Scientist: The target is a bacterial DUF493 domain-containing protein: MYQNKRTKDFYSRFLENLKFSQSWPGPYMFKFILKGNDIQTNRLKLLFLDMNPVFSIKKSSNNRFLSLSIKVTMNSPEEVITIYKQVSKFKGVITL
The starting antibody Fv, numbered sequentially along each chain, is: VH: EVQLVESGGGLVQPGGSLRLSCAASGFTVSHRTMNWVRQAPGKGLEWVGQIKRKTAGSTTHYAESVKGRFTISRDDSKNSLYLQMNSLKTEDTAVYYCARHPKFGARGMDYWGQGTTVTVSS VL: DIVMTQTPLSLSVTPGQPASISCKSSQSLVNSDGFTFLNWVLQKPGQSPQRLIYEVSIRASGVPDRFSGSGSGTDFTLKISRVEAEDVGVYYCMQTLELYTFGQGTKLEIK

Modelled complex:
Amino acid sequence: MYQNKRTKDFYSRFLENLKFSQSWPGPYMFKFILKGNDIQTNRLKLLFLDMNPVFSIKKSSNNRFLSLSIKVTMNSPEEVITIYKQVSKFKGVITL
Amino acid sequence: EVQLVESGGGLVQPGGSLRLSCAASGFTVSHRTMNWVRQAPGKGLEWVGQIKRKTAGSTTHYAESVKGRFTISRDDSKNSLYLQMNSLKTEDTAVYYCARHPKFGARGMDYWGQGTTVTVSS
Amino acid sequence: DIVMTQTPLSLSVTPGQPASISCKSSQSLVNSDGFTFLNWVLQKPGQSPQRLIYEVSIRASGVPDRFSGSGSGTDFTLKISRVEAEDVGVYYCMQTLELYTFGQGTKLEIK
């Protein structure tokens, strides 16, 4: 999968913002939007399983989408970026 | 470039004590849940216990067969994992492996050391 | 403790032929989120164990696609579609739902 220059610039800026926004290790919340798909929801949750995560799911008013929130303590901002890069390969998942 | 090197095995009498070490390189040991697994001569694999990653509280968990006798610890400054074995029994005779949990994803062991041999005999 | 039972305990296979190994758990390996905590581990002669399959059916990096895992709940299967000489060793199923436990192992030999 080829990533363009705009995507690389985004992750670099995001990493710098994460470094300065808080100390690491530290708490972080991921938010993902996806169509109601148990397989994709489970694949997302799987990434965090050994991290003592707290999951929260909310459905949209018309039940077309769900929001998955994941609270977890992360070792570093680089690990946060690694997760976003891995999730970017999932079909039908929007990162907030 | 990832390595796990176990050491500290040897011959010890029943009732004795021994401390095994597992030196890690190529990754930060405190960022991963780490396991001890053993294999008695001519027998299968047996999970001994684990220490959870630091961000999950470094809690320890043990197989019933070793609970109360074995203690797992980690030294972050030396990037090393330890297994303190007390009140050793002949059935503790085995090759002892340290094994690394994946950084993300399903539970399991994605890299294993070469093992160190412990012999408990009178 | 969750008991893992493998059958057969020994398997002798002609090169190029398929092999199948069964693993049964004493209780369901599915958690409340729907994950199934079943792994397969291979120990080749004289070597340390290595990861083969995790989450029932997902091959670890570098594992050839002639290896496949399947099953659900308490019943799981590892298949090798065409056995090669390099596949000799002992195959273990392992559960990671509650603490970790291994099956007894299945020794695969070439005849």

Colleague: All the structures and binding outcomes here are predicted rather than measured.

Scientist: Would VH A56L with VL G34D and F35S disrupt binding to the target?

Colleague: No, predicted binding looks undisturbed, although the pose shifts. VH L56 reaches target I83, while the small VL S35 gives up the phenylalanine's packing on target N42, K45, L46 and L49. VL position 34 makes no lasting contact either way, and VH T33 and K52 lose their bonds to target D50. Gains and losses may cancel. The starting design remains the template, the one each step builds on.

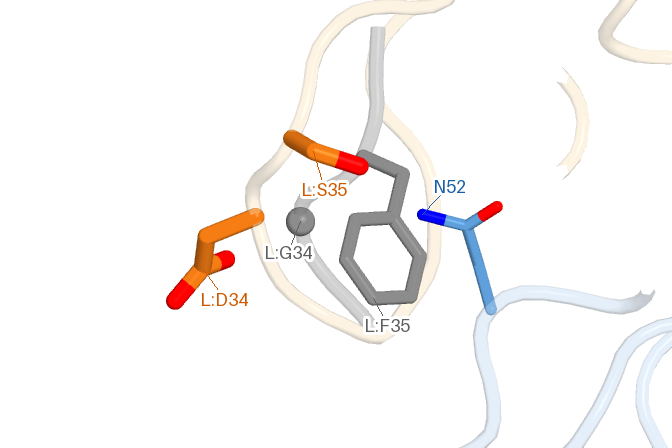
VL F35S and G34D near target N52, with the old binder overlaid on the new pose, old side chains gray, new ones orange and target residues blue. Only one of the repeated predictions is pictured each time, with dashes for its possible hydrogen bonds; a bond that most other predictions lack is treated as absent in the text.

Scientist: What is the expected binding outcome of VH H31N, H101K and G105S?

Colleague: Probably greatly diminished binding. In the template, VH H31 rests on target N75, VH H101 rests on target D50, and VH G105 forms a backbone hydrogen bond with target L47. Serine might crowd that close approach, but the variant has no reliable pose, and no single mutation can be blamed.

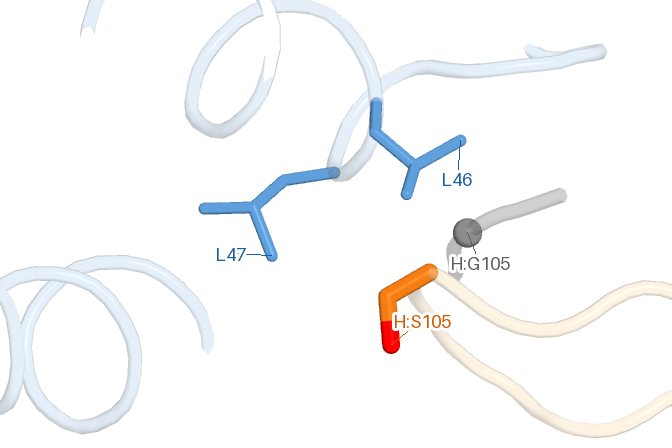
VH G105S beside target L46 and L47.

Scientist: What's the binding outcome of VH R53Y with VL G34Y and F37I?

Colleague: A large predicted reduction. The step removes the arginine that forms a salt bridge with target D50 and the ring that lies against target L49, and adds bulk at VL position 34. Any of these could matter, since the variant cannot be placed on the target with confidence.

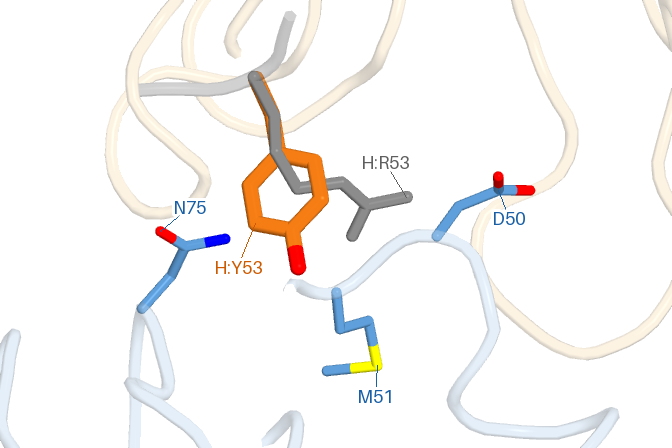
VH R53Y with target D50, M51 and N75.

Scientist: Sort VH R53Y alone into one of three bins: stronger binder, weaker binder, or no change.

Colleague: Weaker binder, as modelled, though less severely than with the two VL mutations. Tyrosine hydrogen-bonds to the backbone of target D50 but cannot pair with its charge. VH K52 and T33 lose their bonds to that aspartate too. New contacts from VH T55 and F104 apparently don't make up for leaving the acid without these partners.

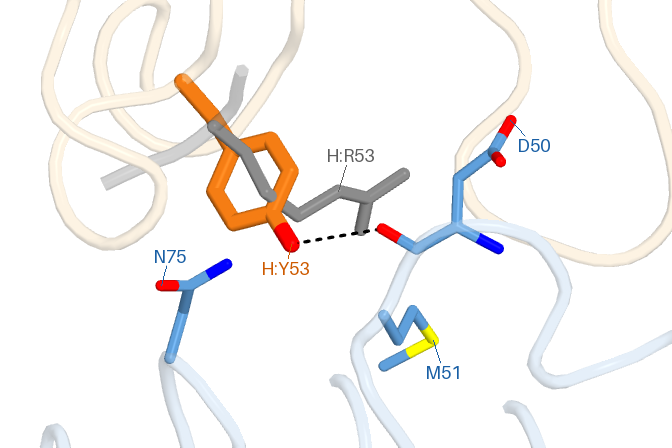
The single mutation VH R53Y near target D50, M51 and N75.

Scientist: Tell me if VH T55K and K103H with VL D33Q compromise binding.

Colleague: Yes, predicted binding is badly compromised. In the template, VH T55 sits against target T73 and N75, VH K103 lies on target E79, and VL D33 pairs with target K45. A long lysine may not fit the threonine's place, and glutamine lacks aspartate's charge, but without a trustworthy pose these are guesses.

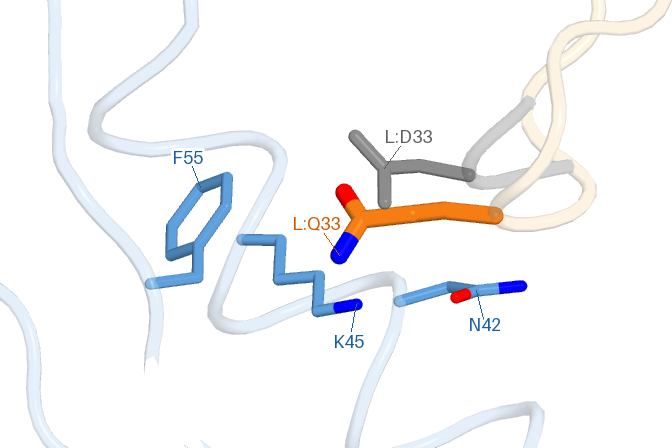
VL D33Q overlaid on the earlier pose, with target N42, K45 and F55.

Scientist: Is VH H31Y an upgrade?

Colleague: No, more of a sidegrade in the prediction. Either ring in this CDR-H1 position packs against target N75. Target D50 loses VH R53 and T33 but gains a salt bridge from VH R107, which suggests that one positive partner can stand in for another. The template stays the same.

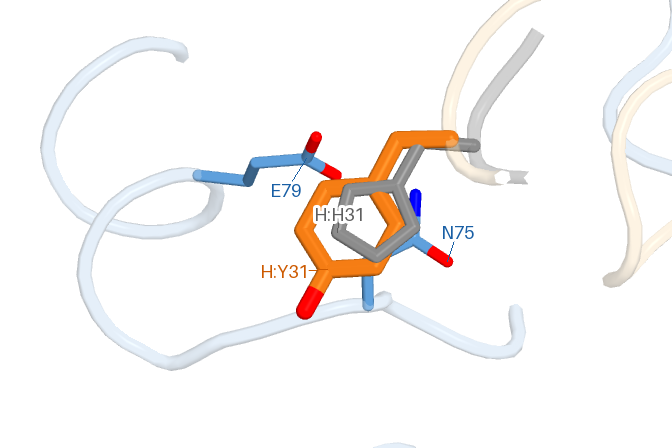
VH H31Y with target N75 and E79.

Scientist: Would VH G108F disrupt binding to the target?

Colleague: No, it is predicted to enhance binding, and it joins the template. Neither residue at this CDR-H3 position touches the target consistently, so contacts don't explain the gain. Replacing a flexible glycine may steady the loop.

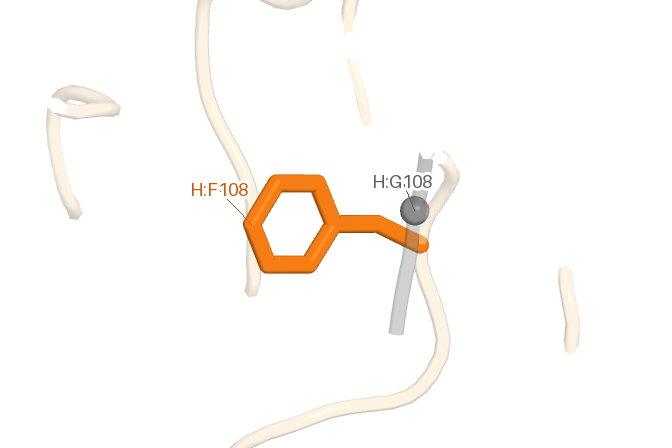
VH G108F, with no target residue close enough to draw.

Scientist: What is the expected outcome of VH G57D and M109F with VL L29V?

Colleague: Probably improved binding, and all three carry forward. VH D57 only grazes target N52, and the other two positions stay out of steady contact. Elsewhere, VH R107 now packs against target L49 and pairs with target D50, while VH T33 and R53 give up contacts with that acid. VL D33 adds a backbone hydrogen bond with target N42. The benefit may lie in this rearrangement, but no one mutation can take the credit.

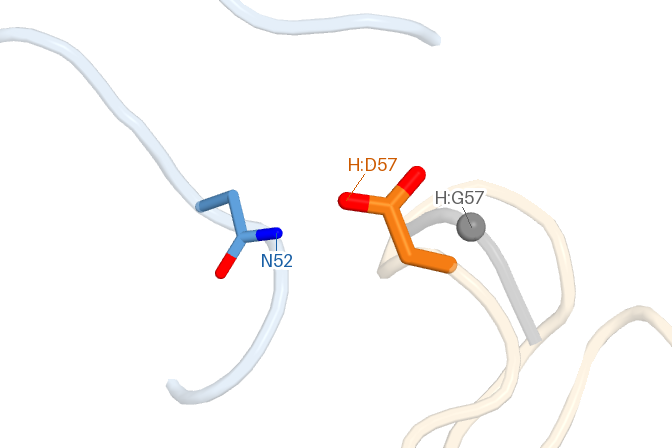
VH G57D beside target N52.

Scientist: What's the binding outcome of VH K103R?

Colleague: No meaningful shift is predicted. Both long, positive side chains lie against target E79, so the swap changes little chemically. VH R53 gains a salt bridge to that glutamate without evident benefit, and the template keeps lysine.

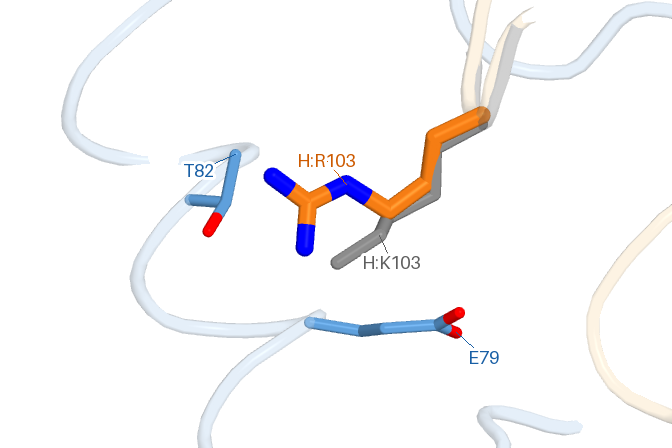
VH K103R with target E79 and T82.

Scientist: Which bin does VL E98N belong in: stronger, weaker or no change?

Colleague: No change in computed binding. This CDR-L3 position has no stable target contact before or after, so its charge probably matters little. The glutamate stays.

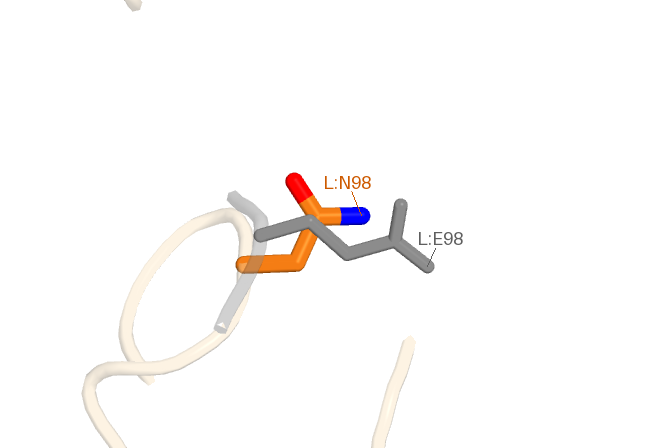
VL E98N, with no target residue in drawing range.

Scientist: Tell me if the reversion VH D57G compromises binding.

Colleague: No, predicted binding is intact. The faint touch on target N52 disappears, while neighboring VH A56 picks up packing on target M51 and a backbone hydrogen bond with target N52. The template retains VH D57, but the earlier gain seems to owe more to VH M109F, VL L29V or both.

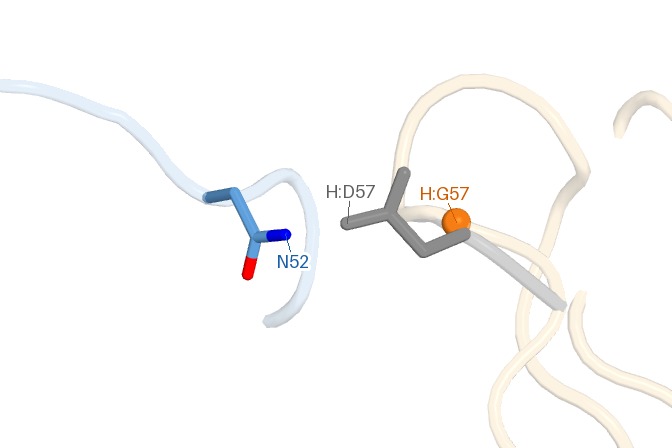
VH D57G near target N52.

Scientist: Is VL F37R an upgrade?

Colleague: No, a predicted downgrade. Phenylalanine packs against target L49, whereas arginine hardly reaches it. VH R107 also leaves that leucine, and VH R53 moves from target M51 back to target D50. A charged group is probably a poor substitute for a ring against this hydrophobic side chain.

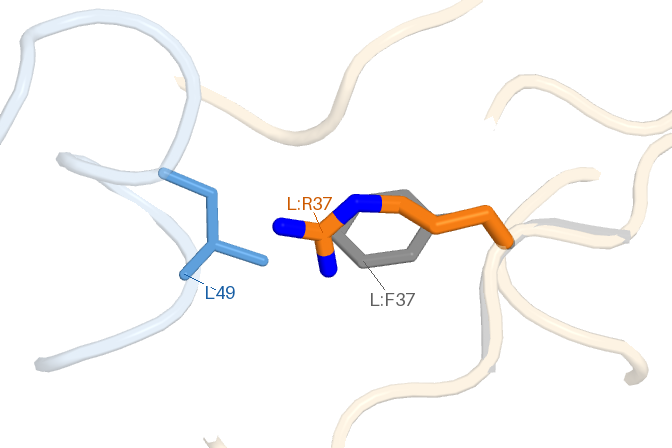
VL F37R at target L49, with the old binder overlaid on the new pose.

Scientist: Would VH G105A and R107K with VL F35N disrupt binding?

Colleague: Yes, modelled binding is severely disrupted. VH K107 keeps the charge but loses both the packing on target L49 and the salt bridge to target D50, perhaps for lack of arginine's reach. VL N35 holds target L46 but lets go of target N42 and R43. VH A105 merely brushes the target, much as glycine does. This step cannot separate their effects.

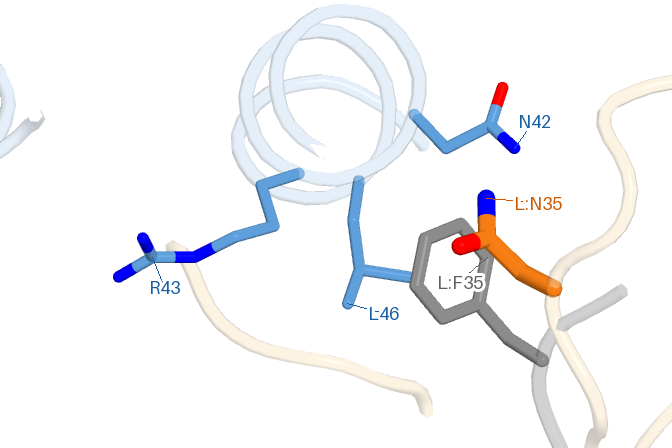
VL F35N with target N42, R43 and L46.

Scientist: What is the expected binding outcome of VL E55F?

Colleague: Probably improved binding, so it enters the template. This CDR-L2 residue trades a salt bridge with target R43 for packing on target L46. Covering a leucine on the helix may be worth more than a charge pair that competes with water. Meanwhile, VH R53 forms a salt bridge with target E79 as VH K103 leaves it.

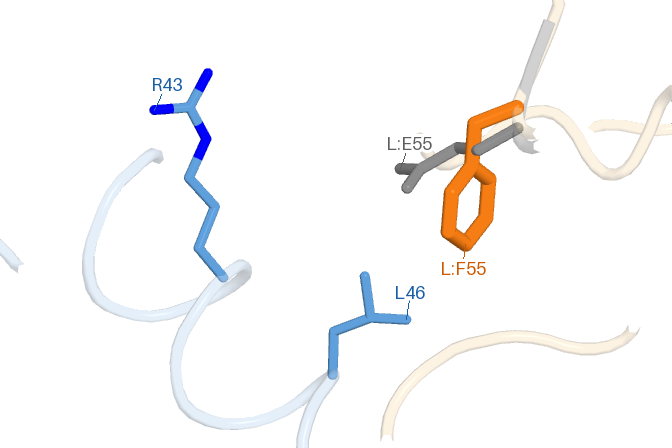
VL E55F beside target R43 and L46.

Scientist: What's the outcome of VL F35N by itself?

Colleague: No meaningful shift in predicted binding, and the template keeps phenylalanine. Asparagine again retains target L46 and drops target N42 and R43. That points to VH G105A or R107K in the earlier triple mutation, though VL F55 is now present and could be cushioning the loss of the ring.

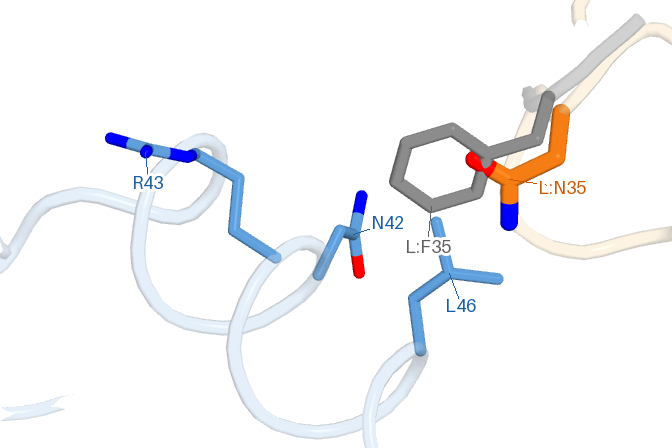
The single mutation VL F35N near target N42, R43 and L46.

Scientist: Sort VH G105V and A106Q with VL D33N: stronger, weaker or no change?

Colleague: A much weaker binder, by prediction. VL N33 keeps its contacts with target N42 but loses the salt bridge to target K45. VH Q106 loses alanine's light touch on target L49. VH V105 packs on target L46 and L47 more than glycine does, so added contact is no guarantee of a gain. Loop strain or the lost charge could be responsible.

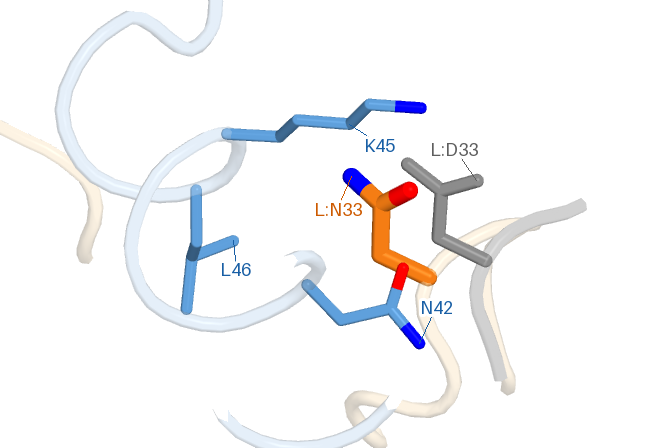
VL D33N with target N42, K45 and L46.

Scientist: Tell me if VH T55A compromises binding.

Colleague: Yes, computed binding is heavily compromised. Alanine still sits against target T73 and N75, so its own contacts don't explain the drop. Nearby, VH R53 exchanges its salt bridge with target E79 for hydrogen bonds to the target backbone, and VH K52 and R107 lose packing on target D50 and L49, respectively. Threonine's branched side chain may hold CDR-H2 in register.

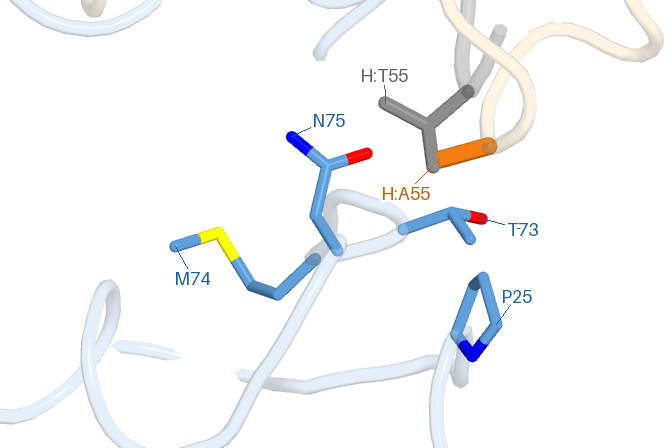
VH T55A among target P25, T73, M74 and N75.

Scientist: Is VH F104Y an upgrade?

Colleague: No, it is predicted to be a sidegrade, so phenylalanine stays. Both rings nestle against target M51, E79, T82 and I83. The hydroxyl adds a hydrogen bond to target E79, which may only repay the cost of shedding water.

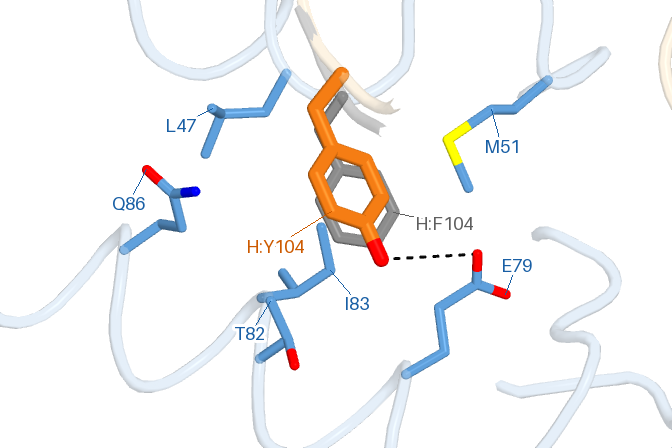
VH F104Y among target L47, M51, E79, T82, I83 and Q86.

Scientist: Which design comes out best overall?

Colleague: The one carrying VH G57D, G108F and M109F with VL L29V and E55F. It is predicted to bind far better than the starting design, and its interface is modelled with confidence. Its sequence is: VH: EVQLVESGGGLVQPGGSLRLSCAASGFTVSHRTMNWVRQAPGKGLEWVGQIKRKTADSTTHYAESVKGRFTISRDDSKNSLYLQMNSLKTEDTAVYYCARHPKFGARFFDYWGQGTTVTVSS VL: DIVMTQTPLSLSVTPGQPASISCKSSQSVVNSDGFTFLNWVLQKPGQSPQRLIYFVSIRASGVPDRFSGSGSGTDFTLKISRVEAEDVGVYYCMQTLELYTFGQGTKLEIK

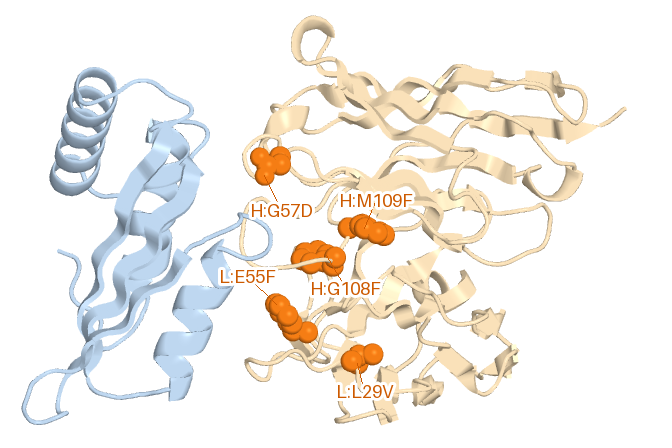
The final complex, with the target pale blue, the binder pale orange and the mutated side chains as orange spheres.

Scientist: So what does this target want from a binder?

Colleague: The predictions favor aromatic rings on its hydrophobic patches: VL F55 on target L46, VL F37 on target L49, and phenylalanine or tyrosine at VH position 104 against target M51 and I83. Around those they favor complementary charges, with VH K52 and R107 at target D50, VH R53 at target E79 and VL D33 at target K45, although only VH R53 among these is mutated on its own. They also favor threonine at VH position 55, against target T73 and N75, and phenylalanine at VH position 108, which may shape CDR-H3 without contacting the target. There is some latitude at VH positions 31, 57 and 103 and VL positions 35 and 98.

The predictions argue against trimming VH T55 to alanine, replacing VH R53 with tyrosine, or putting arginine at VL position 37. Enlarging VH G105, neutralizing VL D33 and shortening VH R107 to lysine also look risky, with less certainty, because those changes appear only alongside other mutations.